# Design review: a minibinder for an Asgard HEPN domain-containing protein

Target, a HEPN domain-containing protein from the Asgard group: MFDTEEYNRWMNEANNTFKSAIVDKENGFYNWCCFKCHQAAEFAIKALLYGLGSTPFGNSLTKMVNDLKNQKMNVSLILTSCKKLDLHYIPSRYPNAHPTGSPFEYHDEKIAGDALENAKKILDFVEENKK

Starting binder: SIEESFEILEQYVETKGILELYGIDLSDRERAEGALEVLVRGLFDLEEIEYSEEEVKIVAKALVNAFNKGIDEGLSEEEEKEVAKEEFLELASQ

Folding the sequences together gives this model.
């Protein structure tokens, strides 16, 4: 039995976070846009997993989407997007992930736009596959 | 571990597109390797995998070598993945 209330809690936060990522890109906060894209996708994938009665763990989109594959979903449509967003999780926030400088110096409008596109694919996939 | 390093390499061979977004020239091998070390280390941290800096460097170098060979020879994504695995094994054996 699908847990629609738990799904909605997580998906609502995913949608809110995605809107916030768009605002960050519009205001030149590109590294934060990338991080929020990862967070939005994470919340969306968790929404689907919790709705299905699973207990997702961790922050890796790639690992969690493999759990959806075990639920007989065709995740091939979003696997690349998950991998790309996972690349942003640490480098978007932590200066010591970079040899010099700060994360904001390593992100631009093109990188943020790619992150938004990948996050949207994941959110759309989750909406299309909810029960 | 060597097995976990293989998993990261195989799972993320598709990172070439991200390097292009960062404006990293794959023919500038030192810079490309450095950028990939950042990304690979981040993936190890995200996956909560214990690693050495040597493992990070070996994975990054294997990927750069495979991507450059893929460009030079017109390799498919699957062929690039196989090259990356071969490069990793060669480097890890040293």
């Amino acid at each position: 039995m699908f847990d629609t209330e738990e799904y909605n809690r997580w998906m609502n936060e995913a949608n809110n976070t995605f809107k916030s990522a768009i605002v960050d890109k519009e205001n030149g906060f590109y590294n934060w846009c990338c991080f929020k894209c990862h967070q939005a996708a994470e919340f969306a994938i968790k929404a689907l997993l919790y709705g299905l009665g699973s207990t997702p763990f961790g922050n890796s989109l790639t690992k969690m989407v493999n759990d959806l594959k075990n639920q007989k979903m065709n995740v091939s449509l979003i696997l690349t997007s998950c991998k790309k967003l996972d690349l942003h999780y640490i480098p978007s926030r932590y200066p010591n992930a970079h040899p010099t400088g700060s994360p904001f110096e390593y992100h631009d409008e093109k990188i943020a736009g790619d992150a938004l596109e990948n996050a949207k694919k994941i959110l759309d996939f989750v909406e299309e596959n909810k029960k | 571990s060597i097995e976990e390093s293989f998993e990261i390499l195989e799972q993320y061979v598709e990172t070439k597109g991200i390097l292009e977004l960062y404006g990293i020239d794959l023919s500038d091998r030192e810079r490309a390797e450095g950028a990939l070390e950042v990304l690979v280390r981040g993936l190890f941290d995200l996956e909560e995998i214990e690693y050495s800096e040597e493992e990070v460097k070996i994975v990054a170098k294997a990927l750069v070598n495979a991507f450059n060979k893929g460009i030079d020879e017109g390799l498919s994504e699957e062929e690039e993945k196989e090259v990356a695995k071969e490069e990793f094994l060669e480097l890890a054996s040293q």

All structures and outcomes here were computed, with designs judged at their predicted interface, and none was measured.

## Trial 1: Y22H and R41L

Binder Y22, on helix 1, rested against target I111, while R41, on helix 2, grazed target A97. Replacing them with histidine and leucine was predicted to diminish binding. The variant could not be placed reliably. A smaller, more polar ring may have covered I111 less well, but neither change was isolated.

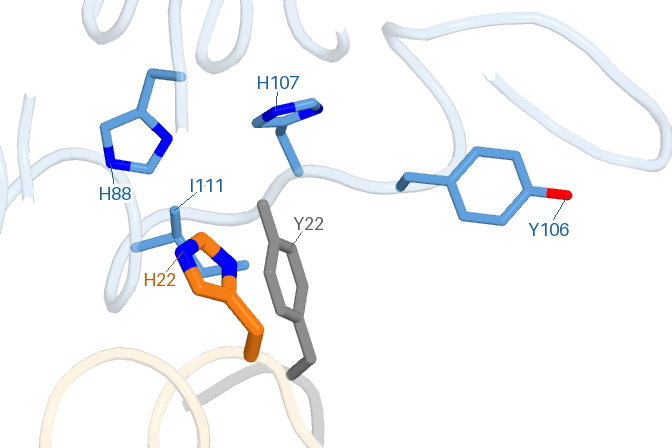
Y22H laid onto the earlier pose near target H88, Y106, H107 and I111, with the old side chain gray, the new one orange and target residues blue. Dashes in these pictures mark polar contacts in a single prediction; a bond that most other predictions lack is treated as absent in the text.

## Trial 2: R41I and E47D

R41I was paired with shortening helix 2's E47, which hydrogen-bonded to target S60 and formed a salt bridge with K63, but lay near the like-charged D86. Predicted binding diminished, and the docking became uncertain. Aspartate plausibly kept the repulsion while losing reach, though R41I may have contributed.

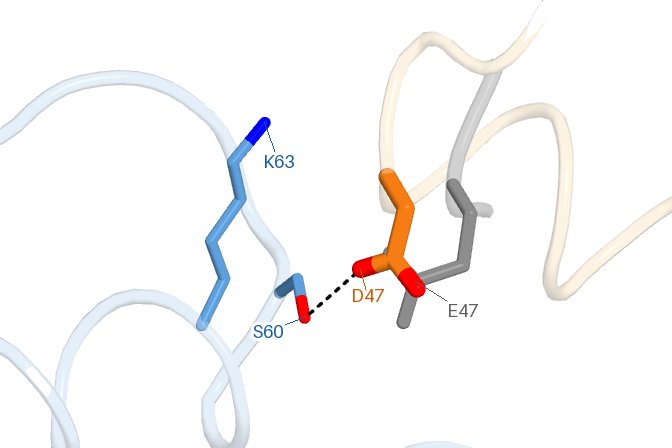
E47D beside target S60 and K63.

## Trial 3: G42E and L43E

On helix 2, G42 brushed target I90 and L43 lay against target L87. Making both glutamate was predicted to diminish binding sharply. No dependable arrangement emerged, probably because burying charges against hydrophobic side chains is costly.

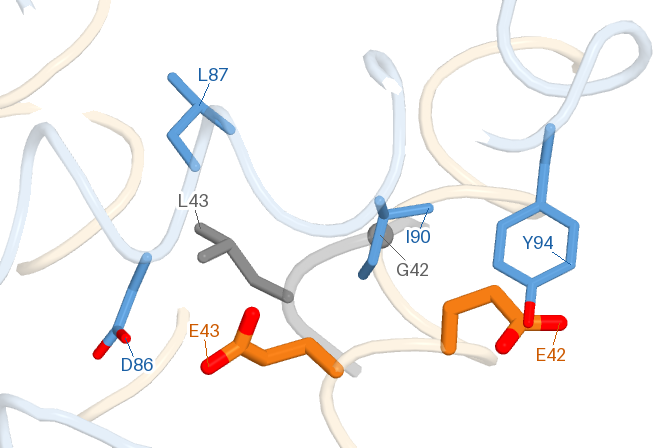
G42E and L43E near target D86, L87, I90 and Y94.

## Trial 4: D45Y and L46V

Further along helix 2, D45 touched target I90, and L46 nestled among target N59, S60, D86 and Y89. Tyrosine and valine there were predicted to diminish binding, leaving the complex ill-defined. Valine may have been too short for the pocket, or tyrosine too bulky.

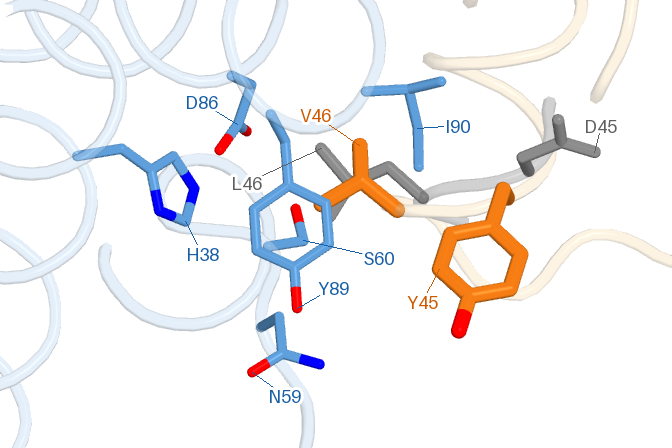
L46V and D45Y among target H38, N59, S60, D86, Y89 and I90.

## Trial 5: D45Y and E47P

D45Y, beside target I90, was combined with proline in place of E47, the partner of target S60 and K63. The pair was predicted to diminish binding. The binder's position was again unresolved. Proline cannot make glutamate's polar contacts and may have strained the helix, but D45Y remained a suspect.

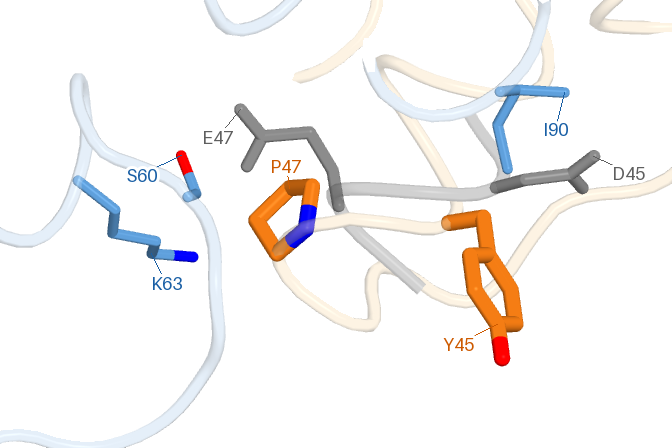
E47P and D45Y near target S60, K63 and I90.

## Trial 6: Q11T and L46H

Helix 1's Q11, which touched target T62, became threonine, and the pocket residue L46 became histidine. Binding was predicted to diminish, with no trustworthy placement. A flat, polar ring may have fitted between target N59 and Y89 less well than leucine, although Q11T could also have mattered.

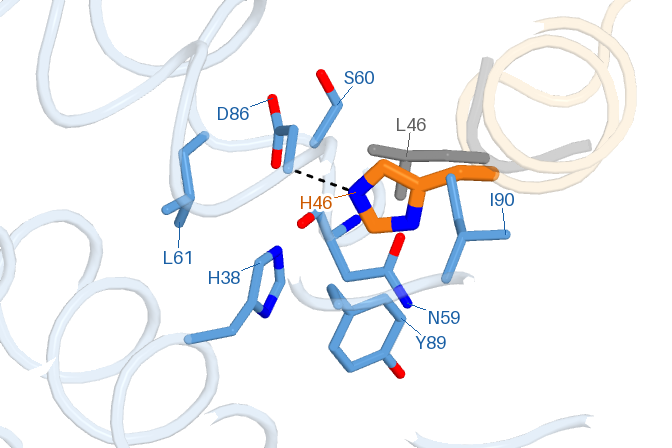
L46H among target H38, N59, S60, L61, D86, Y89 and I90.

## Trial 7: Q11E

Binder Q11, against target T62, became its acidic counterpart. Predicted binding was essentially unchanged, and the starting design remained the incumbent. E11 kept T62 and added contact with target K83, including a backbone hydrogen bond. Binder Y22 gained a hydrogen bond to target H88, while E47 lost its own to S60, so gains and losses may have cancelled.

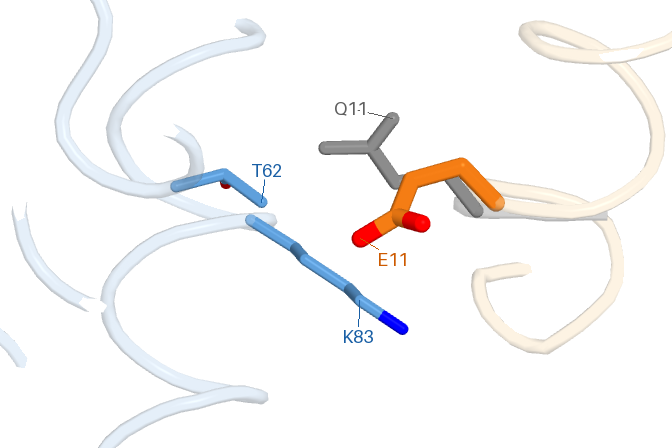
Q11E beside target T62 and K83.

## Trial 8: E47Y

Tyrosine replaced E47, which had engaged target S60 and K63 close to D86. This change was predicted to boost binding, and the variant became the incumbent. Y47 lay across target S60, T62 and K63, and binder E7 took over the salt bridge to K63. The neutral ring probably offered broader coverage while removing the repulsion from D86, which aspartate would have retained.

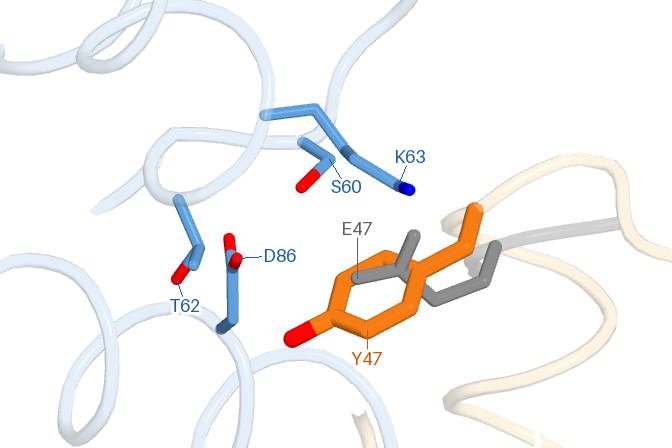
E47Y near target S60, T62, K63 and D86.

## Trial 9: Q11D and G17E

In the incumbent, Q11 touched target K83, and G17, also on helix 1, had no consistent partner. Aspartate and glutamate there were predicted to boost binding greatly, and both were carried forward with Y47.

D11 formed a salt bridge with K83, and E17 just reached target K84. Binder L19, Y22 and I24 also closed onto target F104. The acids may have aligned helix 1 along the lysines, and replacing glycine may have steadied that helix, but their shares could not be separated.

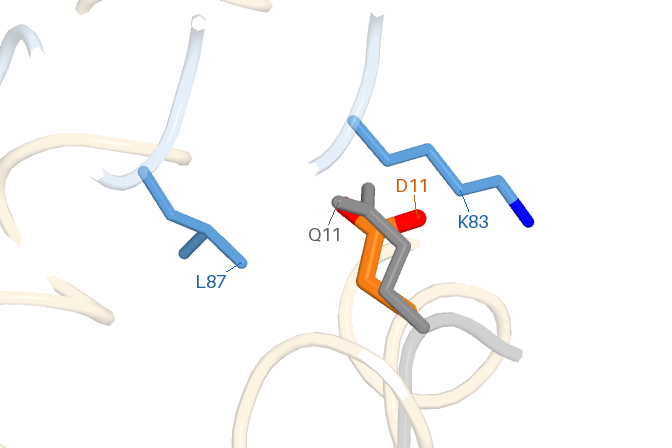
Q11D beside target K83 and L87.

## Trial 10: R31N and A35R

On helix 2, R31 skimmed target P103, and A35 sat against P103 and F104. Asparagine and arginine were predicted to diminish binding severely. The binder shifted: N31 had no lasting contact, R35 met target P99, and L19 left F104. Arginine was probably too large for alanine's niche, though it was not tested alone.

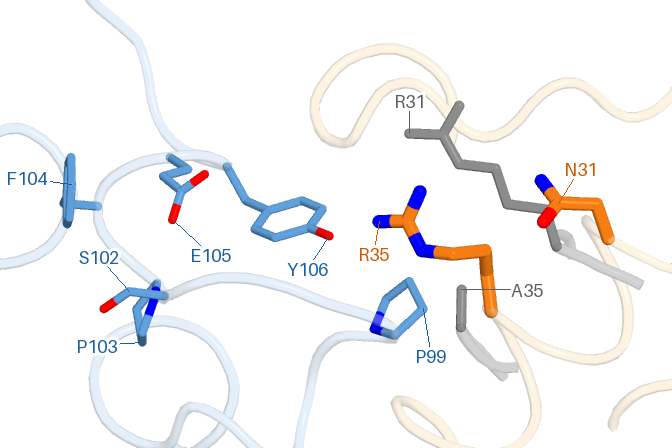
A35R and R31N near target P99, S102, P103, F104, E105 and Y106.

## Trial 11: A35M

Methionine alone replaced A35 against target P103 and F104. It was predicted to diminish binding. M35 only grazed target P91 and A97, while binder L19, Y22 and I24 all lost F104. Even a flexible, nonpolar side chain apparently crowded this cluster.

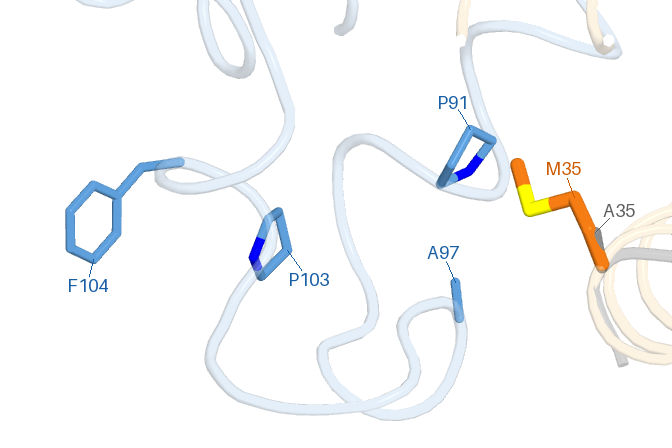
A35M near target P91, A97, P103 and F104.

## Trial 12: A35E

The same alanine, facing target P103 and F104, became glutamate. Predicted binding diminished steeply. The binder moved, E35 found no stable partner, and L19 lost F104. Charge on top of extra bulk likely suited this nonpolar surface even less than methionine had.

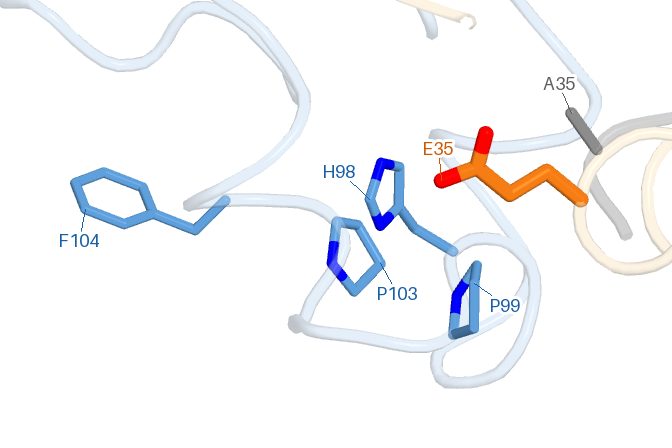
A35E near target H98, P99, P103 and F104.

## Trial 13: Y22D and L46A

Binder Y22 now touched target P91, F104, H107 and I111, hydrogen-bonding to H107, while L46 met target N59, D86, Y89 and I90. Cutting them back to aspartate and alanine was predicted to diminish binding greatly. No reliable complex resulted, presumably because much buried surface was removed at both sites.

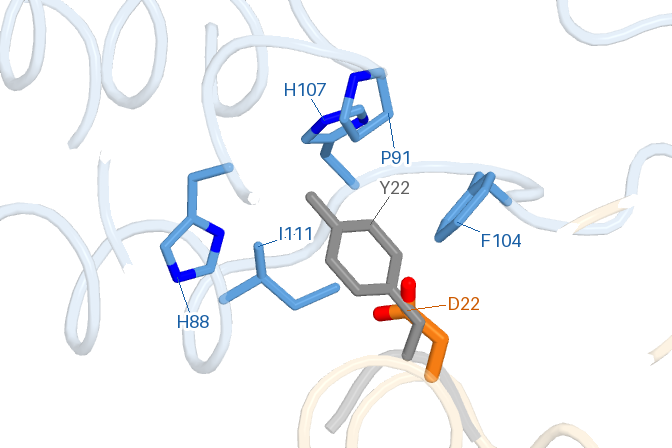
Y22D laid onto the earlier pose near target H88, P91, F104, H107 and I111.

## Trial 14: D11G and A35S

Glycine replaced D11, the salt-bridge partner of target K83, and serine replaced A35 beside target P103 and F104. Together they were predicted to diminish binding substantially. Neither new residue held a contact, and the binder slid. The shift echoed those with R35 and E35, suggesting that even a small polar group was unwelcome, although glycine may also have loosened helix 1.

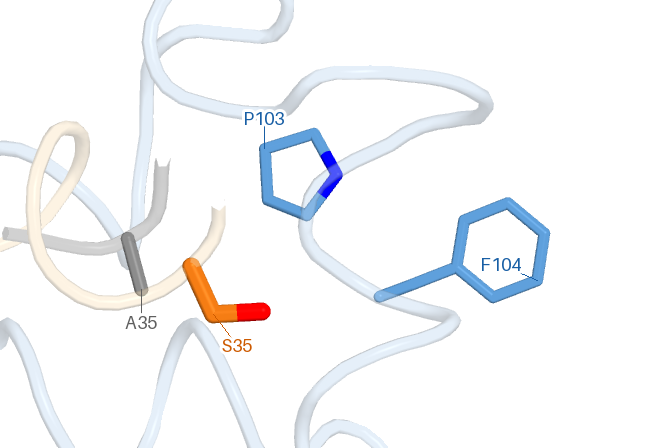
A35S beside target P103 and F104.

## Trial 15: E17L and R31K

Binder E17 and R31, which lightly touched target K84 and P103 respectively, became leucine and lysine. A large drop in binding was predicted. L17 still brushed K84, K31 had no steady partner, and binder L19 and Y22 lost F104. The slight contacts of the changed residues did not explain so large an effect.

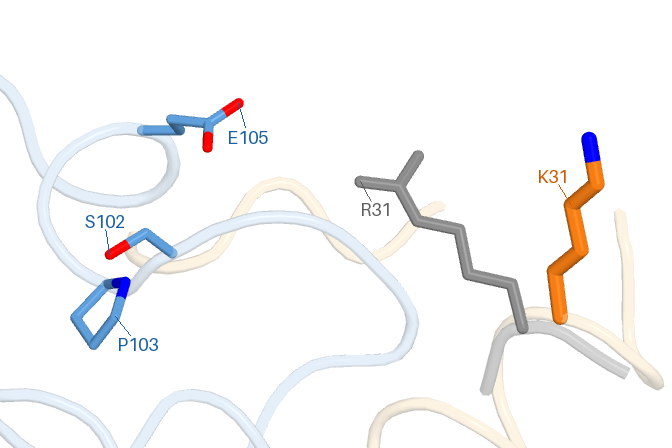
R31K near target S102, P103 and E105.

## Trial 16: E7I and D11N

Helix 1's E7 and D11 formed salt bridges with target K63 and K83. Exchanging them for isoleucine and asparagine was predicted to boost binding, and this design became the incumbent.

I7 made no consistent contact and N11 only skimmed K83. However, binder E17 gained a salt bridge with target K84, E14 a hydrogen bond to T80, and Y47 a backbone hydrogen bond to K63. A small resettling of helix 1 may have outweighed the lost bridges, though neither change could be credited alone.

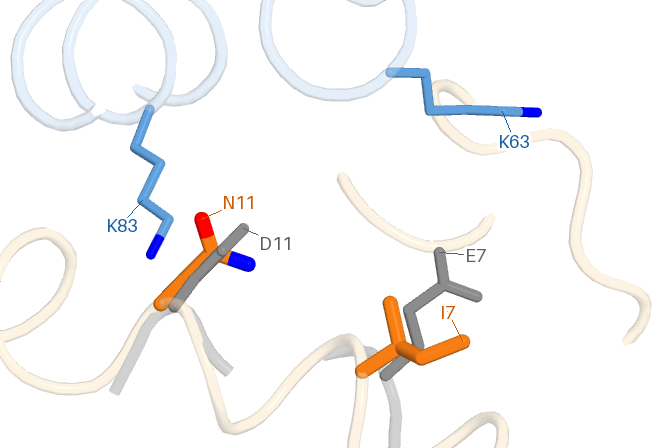
D11N and E7I near target K63 and K83.

## Trial 17: L19M

Methionine replaced helix 1's L19, which lay against target F104. Predicted binding held about level, and the incumbent was kept. M19 made no lasting contact, and binder A35 lost target P103, suggesting that these particular contacts were dispensable.

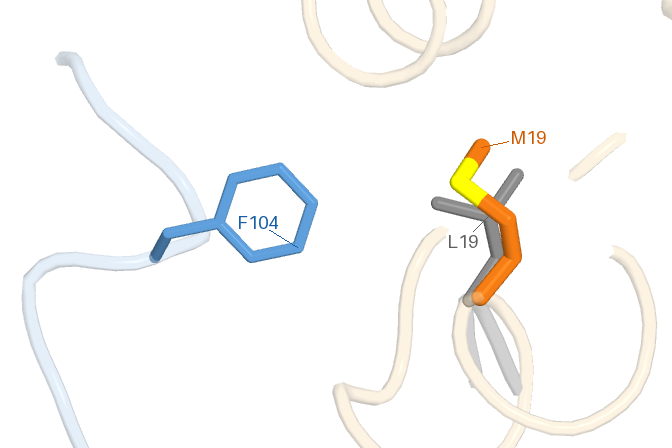
L19M beside target F104.

## The final design

The best design came from trial 16 and carried E7I, Q11N, G17E and E47Y. Its interface was confidently modelled, and its predicted binding far exceeded that of the start.

Final binder: SIEESFIILENYVETKEILELYGIDLSDRERAEGALEVLVRGLFDLYEIEYSEEEVKIVAKALVNAFNKGIDEGLSEEEEKEVAKEEFLELASQ

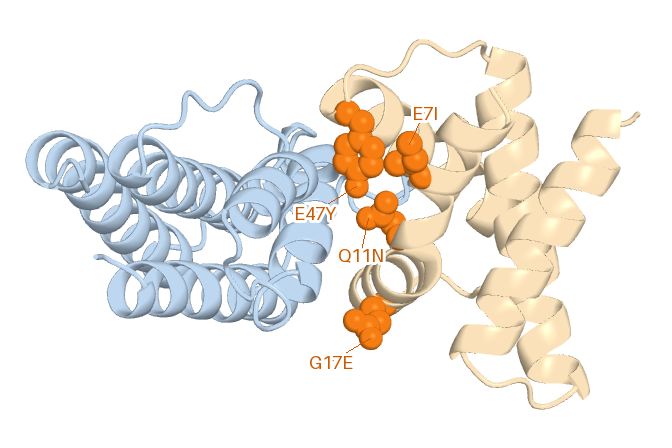
The final complex, with the target pale blue, the binder pale orange and side chains differing from the start as orange spheres.

## What this target wants from a binder

The predictions favored a hydrophobic center, with binder I18, L39 and L43 over the target surface formed by L87, H88, I90 and P91. Beside it, aromatic Y22 and nonpolar I24, A35 and V38 surrounded target F104, while L21 covered K110, I111 and D114. Position 35 was best small and nonpolar, and alanine beat every alternative tried. Position 19 tolerated leucine or methionine.

At the other end, the models favored leucine at 46, against target N59, S60, D86 and Y89, and tyrosine over glutamate at 47, across S60, T62 and K63. Along helix 1, acidic E14 and E17 suited target T80, K83 and K84, whereas salt bridges from positions 7 and 11 were unnecessary.

The predictions argued against bulk or charge at 35 and an acid at 47, near target D86. On evidence from paired changes only, they also discouraged acids at 42 and 43, smaller or more polar residues at 22 and 46, and replacing R31, R41 or D45.